# Substitutions at a nanobody interface with a T5 Orf172 domain-containing protein

A tryptophan in a helix near the target's C-terminus was the most distinctive residue of the site examined here, set among aliphatic side chains, serines and a short glycine-containing loop. The target was a bacteriophage T5 Orf172 DNA-binding domain-containing protein from a Desulfobacterales bacterium, and the binder was a nanobody (VHH) of 113 residues. Every structure and every verdict on binding below came from computation, not experiment.

Target sequence: MIYFIKSESGHVKIGFTNDKNINKRLSVIQCGNPYKLEILRLLEWEYDQEYEIKKHFEKHKVRGEWFNLNQEIIDYTENPYKFNKHVKVSINQLIKRLGAVRSVAEELGISERWVKDLASGKRRASNSLAVIIQLKLLGRI

Starting nanobody: EVQLVESGGGVVQPGGSLRLSCVASRIISHIGLMAWYRQTPGNQRDWLATINIKGTTVYADSVKGRFTVSRDNAKNTVYLQMNSLRPEDTALYYCRDEENEYWGQGTLVTVSS

This is the structural model for those sequences.
Amino acid sequence: MIYFIKSESGHVKIGFTNDKNINKRLSVIQCGNPYKLEILRLLEWEYDQEYEIKKHFEKHKVRGEWFNLNQEIIDYTENPYKFNKHVKVSINQLIKRLGAVRSVAEELGISERWVKDLASGKRRASNSLAVIIQLKLLGRI
Amino acid sequence: EVQLVESGGGVVQPGGSLRLSCVASRIISHIGLMAWYRQTPGNQRDWLATINIKGTTVYADSVKGRFTVSRDNAKNTVYLQMNSLRPEDTALYYCRDEENEYWGQGTLVTVSS
Repeated sequence: MIYFIKSESGHVKIGFTNDKNINKRLSVIQCGNPYKLEILRLLEWEYDQEYEIKKHFEKHKVRGEWFNLNQEIIDYTENPYKFNKHVKVSINQLIKRLGAVRSVAEELGISERWVKDLASGKRRASNSLAVIIQLKLLGRI
Repeated sequence: EVQLVESGGGVVQPGGSLRLSCVASRIISHIGLMAWYRQTPGNQRDWLATINIKGTTVYADSVKGRFTVSRDNAKNTVYLQMNSLRPEDTALYYCRDEENEYWGQGTLVTVSS
């Protein structure tokens, strides 16, 4: 899962863990940090999504996996489905998994043209389509 | 050309129910990914629920468990069943064709005692 951990210092750590107990991970991070930490957001997403998130917020990077907390990151954590760049990565993974654009279009219940446009980045997905794609990729629907 | 028409709005008391309909014009041969939104004055339109052609649904947390989206593909119609309505659900409700980015005109829902 992907985590956003807020520090009272005005920073946020963006990372990934396979550990189901996020509080264990939080405790490890807290040991090296003089400011109180709290979970800002958890996303039950795969490891490959972490890279795209960090790349998107790279201009806010301070050091390592720490970023300056700002309204852009806050808005993202409140509604990550609006972040269209994940959709391109996720849809291309579905195309690879299912073997054809037509198969993805049938699975998602949308047009083949839209699948192609999402895969190329020519068009954005709606927020709810982004959620559907992510849930399909994770096997939850 | 393409026309989405919402209906079923009205005045209802808190705790009440309404069913909204969204009918696509005959010019649209098939409706694909369809969504419901709502808007209060001075605010952006808020997403509520989405349904794809296969009947897969997703909901905003604010309406999950109270609202149900459904569709009748033979009638080119999408529905929003709204239960346990609250004063904060008072808004103009829109349907949207998500792929083609067409909006309806909206139907007003007022929840007040």

Residues are numbered sequentially along each chain, without an antibody numbering scheme. In the starting model, CDR1 of the nanobody rested against target W114 and L129. CDR2 met target L108, G109, S128 and I132, while CDR3 reached target S111, W114, R123 and S126. At each step, a script introduced one or more substitutions into the current lead, the best design up to that point, and the variant was compared with it.

## Step 1: E101D

Binder E101 in CDR3, which only grazed target R123, was shortened to aspartate. Predicted binding was weaker, and the starting design remained the current lead. D101 had no persistent contact with the target. A shorter side chain may have held the negative charge farther from the arginine, although so marginal a contact explains little.

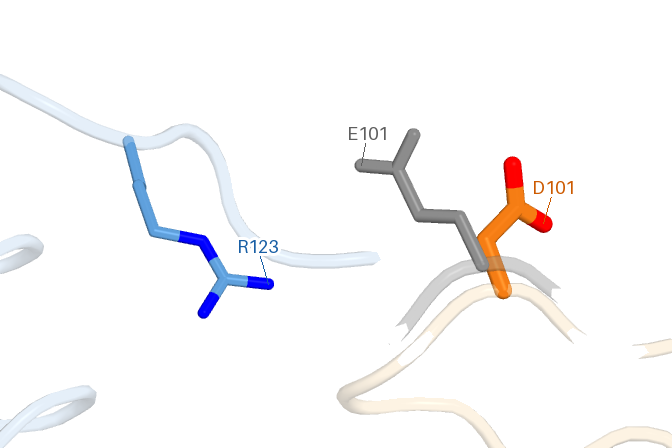
E101D beside target R123, with the old side chain in gray, the new one in orange and the target in blue. In every panel, a dashed line is a polar contact in that particular model; a bond that most other predictions lack is treated as absent in the text.

## Step 2: L33F

In CDR1, phenylalanine replaced binder L33, which lay against target W114 and L129. The variant was predicted to bind far more weakly and was dropped. It could not be placed reliably on the target, so its contacts were unknown. An aromatic ring might seem suited to this hydrophobic patch, but added nonpolar surface alone was evidently not enough.

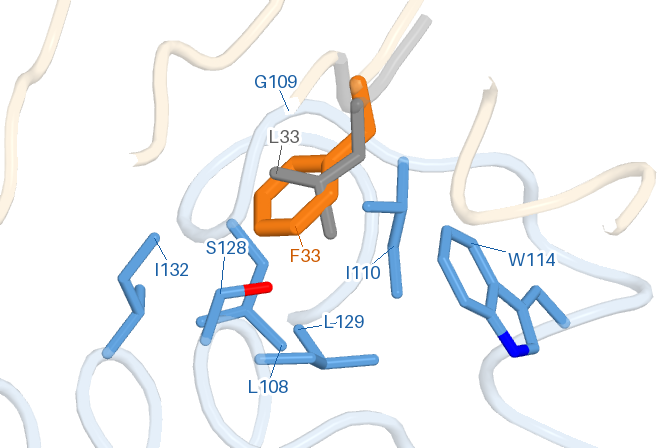
L33F among target residues including I110, W114, L129 and I132.

## Step 3: L33F/K54R/E98R

The same phenylalanine was combined with arginines at binder K54 in CDR2, which sat near the like charge of target K136, and binder E98 in CDR3, which hydrogen-bonded to target S126. Predicted binding was much weaker, and none of the three was kept. No dependable arrangement of the complex emerged. Since L33F had fared similarly alone, the effect of the arginines could not be separated, although K54R preserved a possible repulsion and E98R removed a hydrogen-bond acceptor.

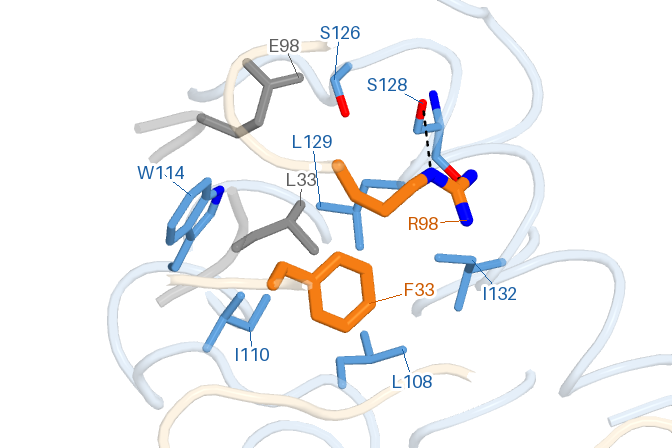
L33F and E98R near target W114, S126, S128 and L129.

## Step 4: T50N

Binder T50 in CDR2, which both touched and hydrogen-bonded to target S128, became asparagine. This gave far weaker predicted binding, leaving the current lead unchanged. The variant's position on the target was uncertain. Asparagine can also form hydrogen bonds, but its longer, more polar side chain may have fitted poorly so close to the target helix.

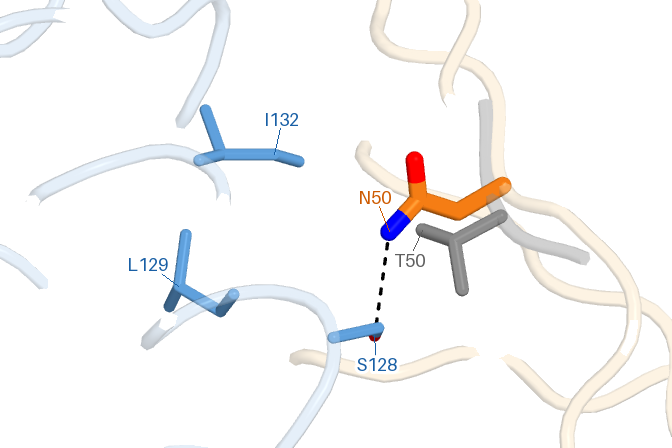
T50N facing target S128, L129 and I132.

## Step 5: N52R

Binder N52 in CDR2 hydrogen-bonded to the backbone of target L108 and nestled against L108 and G109. With arginine in its place, the nanobody was predicted to bind much more weakly, so asparagine stayed. The model offered no trustworthy binding geometry. A short amide suits a close approach to exposed backbone, which a long, charged side chain probably could not reproduce.

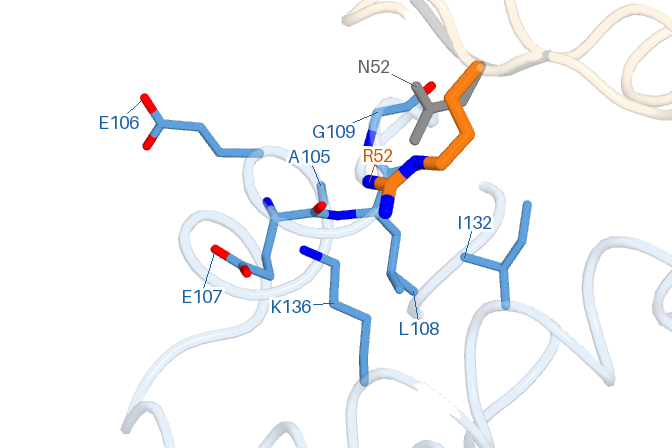
N52R laid onto the earlier design's pose, near target E107, L108, G109 and K136.

## Step 6: K54Y

Tyrosine was substituted for binder K54, removing the positive charge near target K136. Predicted binding became far weaker, and the substitution was discarded. Without a reliable complex, the cause stayed open. The lysine may have gained more from the acidic target residues E106 and E107 than it lost to repulsion, or the ring may have been hard to accommodate.

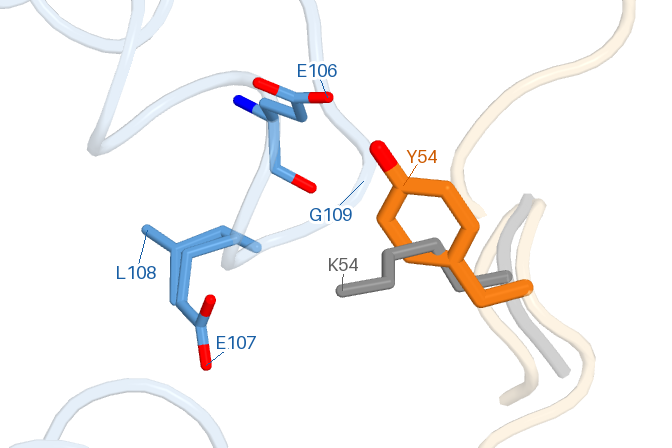
K54Y superimposed on the earlier design's pose, beside target E106, E107, L108 and G109.

## Step 7: L33F/N52L/N100S

This step altered all three CDRs: binder L33 beside target W114 and L129, binder N52 at the backbone of target L108, and binder N100, which had no lasting target contact. The combination was predicted to bind far more weakly and was set aside. Its contacts could not be resolved. Leucine cannot make the side-chain hydrogen bond of asparagine, but L33F alone could have accounted for the result.

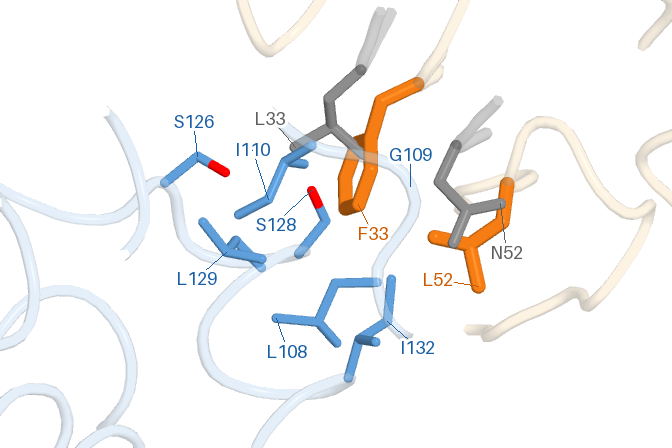
L33F and N52L with target L108, G109, I110 and L129.

## Step 8: T50P

Proline replaced binder T50, the threonine that lay against target S128 and hydrogen-bonded to it. The variant was predicted to bind more tightly and became the current lead.

P50 gave up the hydrogen bond but contacted both S128 and I132 of the target. Elsewhere, binder L33 reached target I110, framework W47 of the binder met target V131, and binder K54 hydrogen-bonded to the backbone of target E106. A compact, nonpolar ring probably let the surrounding surfaces settle together. Read alongside T50N, this suggested that fit mattered more here than hydrogen-bonding ability.

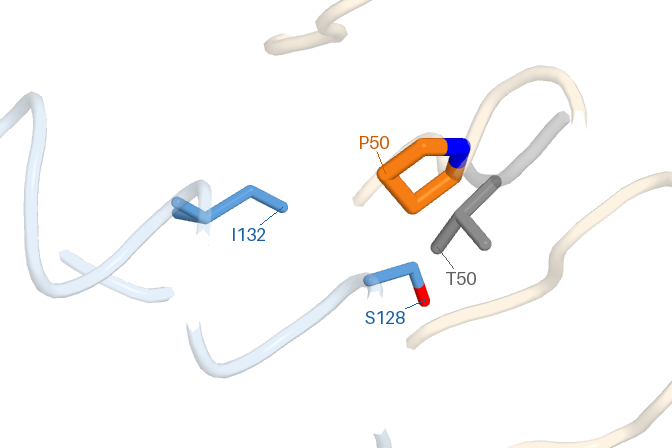
T50P against target S128 and I132.

## Step 9: E99L

Binder E99 in CDR3 hydrogen-bonded to target S111, lay along target W114 and bonded through its own backbone to target R123. Changing it to leucine made predicted binding much weaker, and the T50P design remained the current lead.

L99 touched target I110 and W114, but the hydrogen bonds were gone. Binder L33 also lost contact with target I110 and W114, and binder N52 no longer rested against target L108. The glutamate's polar interactions may therefore have positioned the wider interface in a way that hydrophobic contact could not.

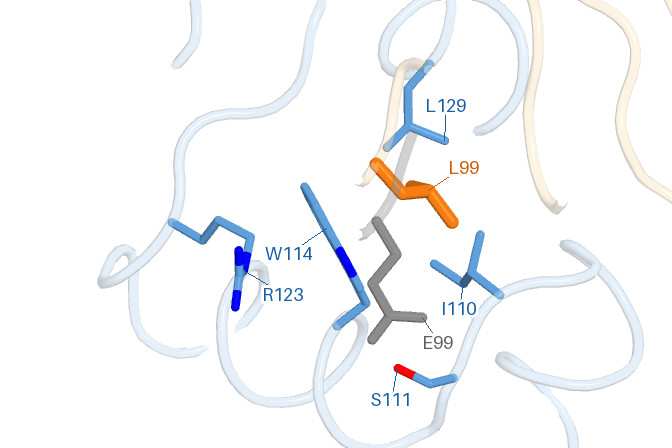
E99L amid target I110, S111, W114 and R123.

## Step 10: P50V/I53T/T56V

Three CDR2 residues changed together. Binder P50 had contacted target S128 and I132, binder I53 had covered target G109, and binder T56 had only brushed target K136 and I141. The variant was predicted to bind more weakly and was not carried forward.

V50 and T53 kept their predecessors' partners, and V56 settled against target I141. Binder K54 exchanged its bond to the target E106 backbone for a salt bridge with target E107, and binder E99 engaged target S111 more extensively. However, binder L33 parted from target W114, and binder N52 from target G109. These losses may have outweighed the gains, though no single substitution could be blamed.

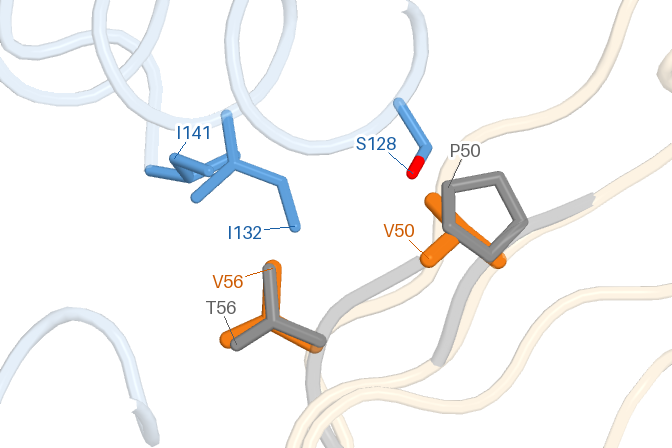
P50V and T56V near target S128, I132 and I141, with the old binder laid onto the new pose.

## Step 11: L33N/N52D/R96Q

Asparagine replaced binder L33, then in contact with target I110, W114 and L129. Aspartate replaced binder N52 at the target L108 backbone, and glutamine replaced binder R96, a CDR3 residue that skimmed target S126. Far weaker predicted binding followed, and the current lead stood.

No credible placement was found. A small polar residue would plausibly cover the hydrophobic patch poorly, and aspartate lacks the amide's hydrogen-bond donor, but neither effect was isolated.

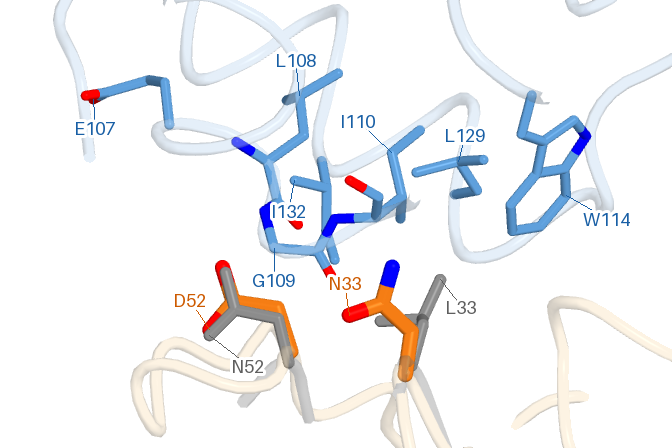
L33N and N52D laid onto the earlier design's pose, with target L108, I110, W114 and L129.

## Step 12: L33Y/V58I/E98D

Binder L33, against target I110, W114 and L129, became tyrosine. Binder V58 in CDR2, against target V131, I132 and L135, became isoleucine. Binder E98, which in the current lead touched target W114 and hydrogen-bonded to target S128, became aspartate. Predicted binding was stronger, and all three joined T50P in the new current lead.

Y33 kept the leucine's partners, added target I132, and hydrogen-bonded to target S128 and the backbone of target L129. I58 retained target V131 and I132, while D98 touched and hydrogen-bonded to target S126. Binder I53 gained contact with target I110 and a backbone-to-backbone hydrogen bond with target G109. In exchange, binder W47 lost target V131 and binder P50 lost target I132.

The contrast with L33F suggested that a hydroxyl could secure a ring in this patch by reaching the polar groups at its edge. However, tyrosine arrived with two other substitutions and in the presence of P50, so the gain could not be assigned to it alone.

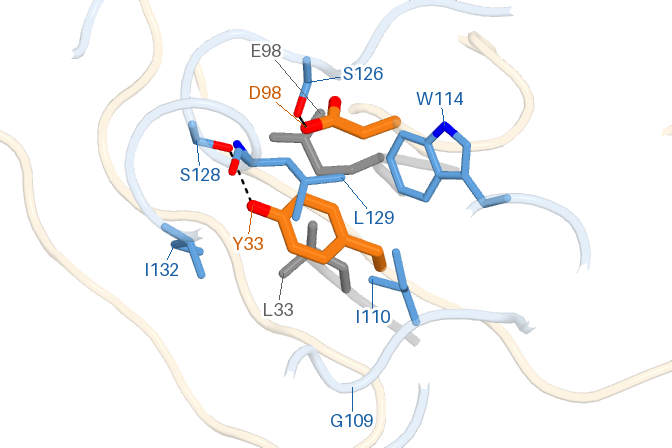
L33Y and E98D with target I110, W114, S126, S128, L129 and I132.

## Step 13: N100H

Histidine was introduced at binder N100, a CDR3 residue in glancing contact with target R123. Predicted binding was essentially unchanged, and the current lead was retained. H100 formed no stable contact with the target, consistent with a position that contributed little to the interface.

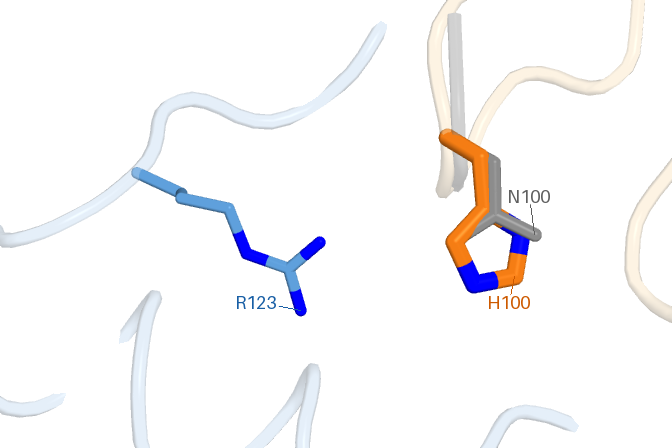
N100H beside target R123.

## Step 14: P50L/N52L/E99W

Leucines replaced binder P50, next to target S128, and binder N52, which engaged target L108 and G109. Tryptophan replaced binder E99, the partner of target S111, W114 and R123. The resulting nanobody was predicted to bind much more weakly and was rejected.

Its orientation on the target was left in doubt. Removing hydrogen-bonding side chains while adding bulk offered a plausible explanation, but the individual contributions were unknown.

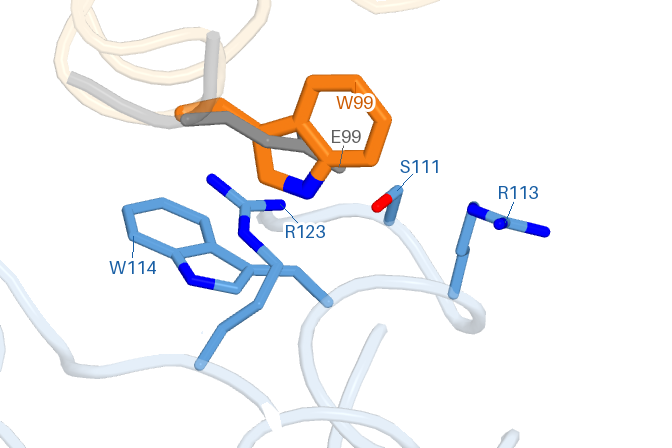
E99W overlaid on the earlier design's pose, near target S111, R113, W114 and R123.

## Step 15: I58Y

Binder I58, resting on target V131 and I132, was exchanged for tyrosine. The variant was predicted to bind about as tightly as the current lead, which kept its isoleucine. Y58 contacted target I132 and L135, apparently trading one hydrophobic neighbor for another of similar value.

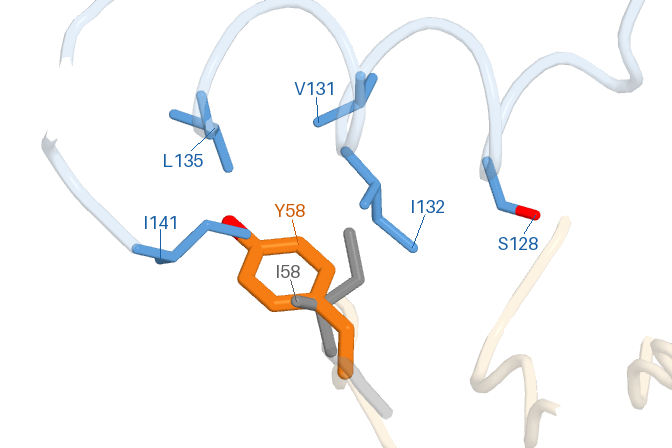
I58Y alongside target V131, I132 and L135.

## Step 16: D98M

Methionine took the place of binder D98, which touched and hydrogen-bonded to target S126. Predicted binding was far weaker, and aspartate was kept. The complex could not be modelled with confidence. Both glutamate and aspartate had bonded to a target serine from this position, so the loss of a good acceptor was a likely cause.

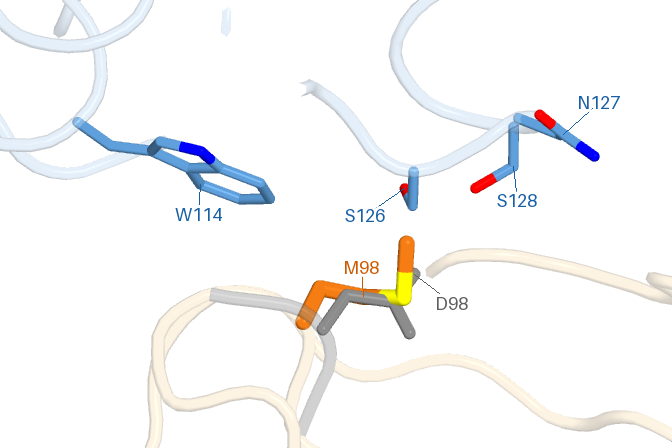
D98M laid onto the earlier design's pose, near target W114, S126, N127 and S128.

## The final design: L33Y/T50P/V58I/E98D

The best design overall was the one formed at step 12. It was predicted to bind far more tightly than the starting nanobody, and its interface was modelled with confidence.

Final nanobody: EVQLVESGGGVVQPGGSLRLSCVASRIISHIGYMAWYRQTPGNQRDWLAPINIKGTTIYADSVKGRFTVSRDNAKNTVYLQMNSLRPEDTALYYCRDDENEYWGQGTLVTVSS

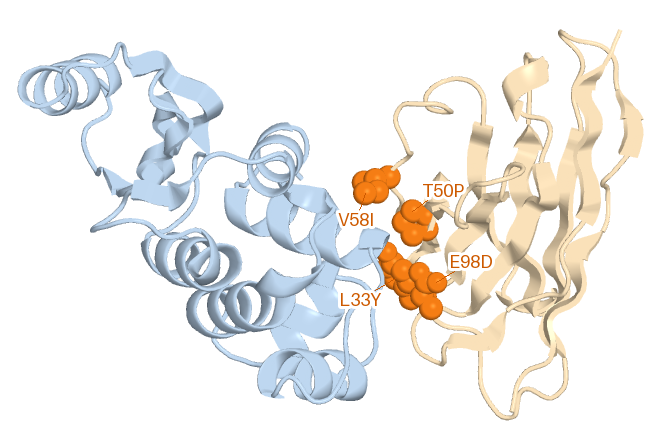
The whole final complex, with the target in pale blue, the binder in pale orange and the side chains that differ from the start as orange spheres.

## What the predictions favored at this site

The modelled interface centered on the hydrophobic target surface formed by I110, W114, L129 and I132, bordered by serines and accessible backbone. At binder position 33, the predictions favored a design with tyrosine, which covered that surface and bonded to its polar edge. Leucine was serviceable there, whereas every phenylalanine variant fared badly. At binder position 50, beside framework W47 and facing target S128, compact proline was preferred to threonine, and asparagine was strongly disfavored.

Around this center, the predictions favored keeping specific polar partners: binder N52 for the target L108 backbone, K54 for the target E106 backbone, an acidic residue at 98 for a target serine, and E99 for target S111. Binder I53 added close contact with the target loop at G109 and I110. Binder position 58 accepted either isoleucine or tyrosine, and position 100 either asparagine or histidine, while glutamate was preferred to aspartate at 101. The changes most consistently disfavored were those that put bulky or nonpolar side chains in place of the binder's polar residues at 52, 54, 98 and 99.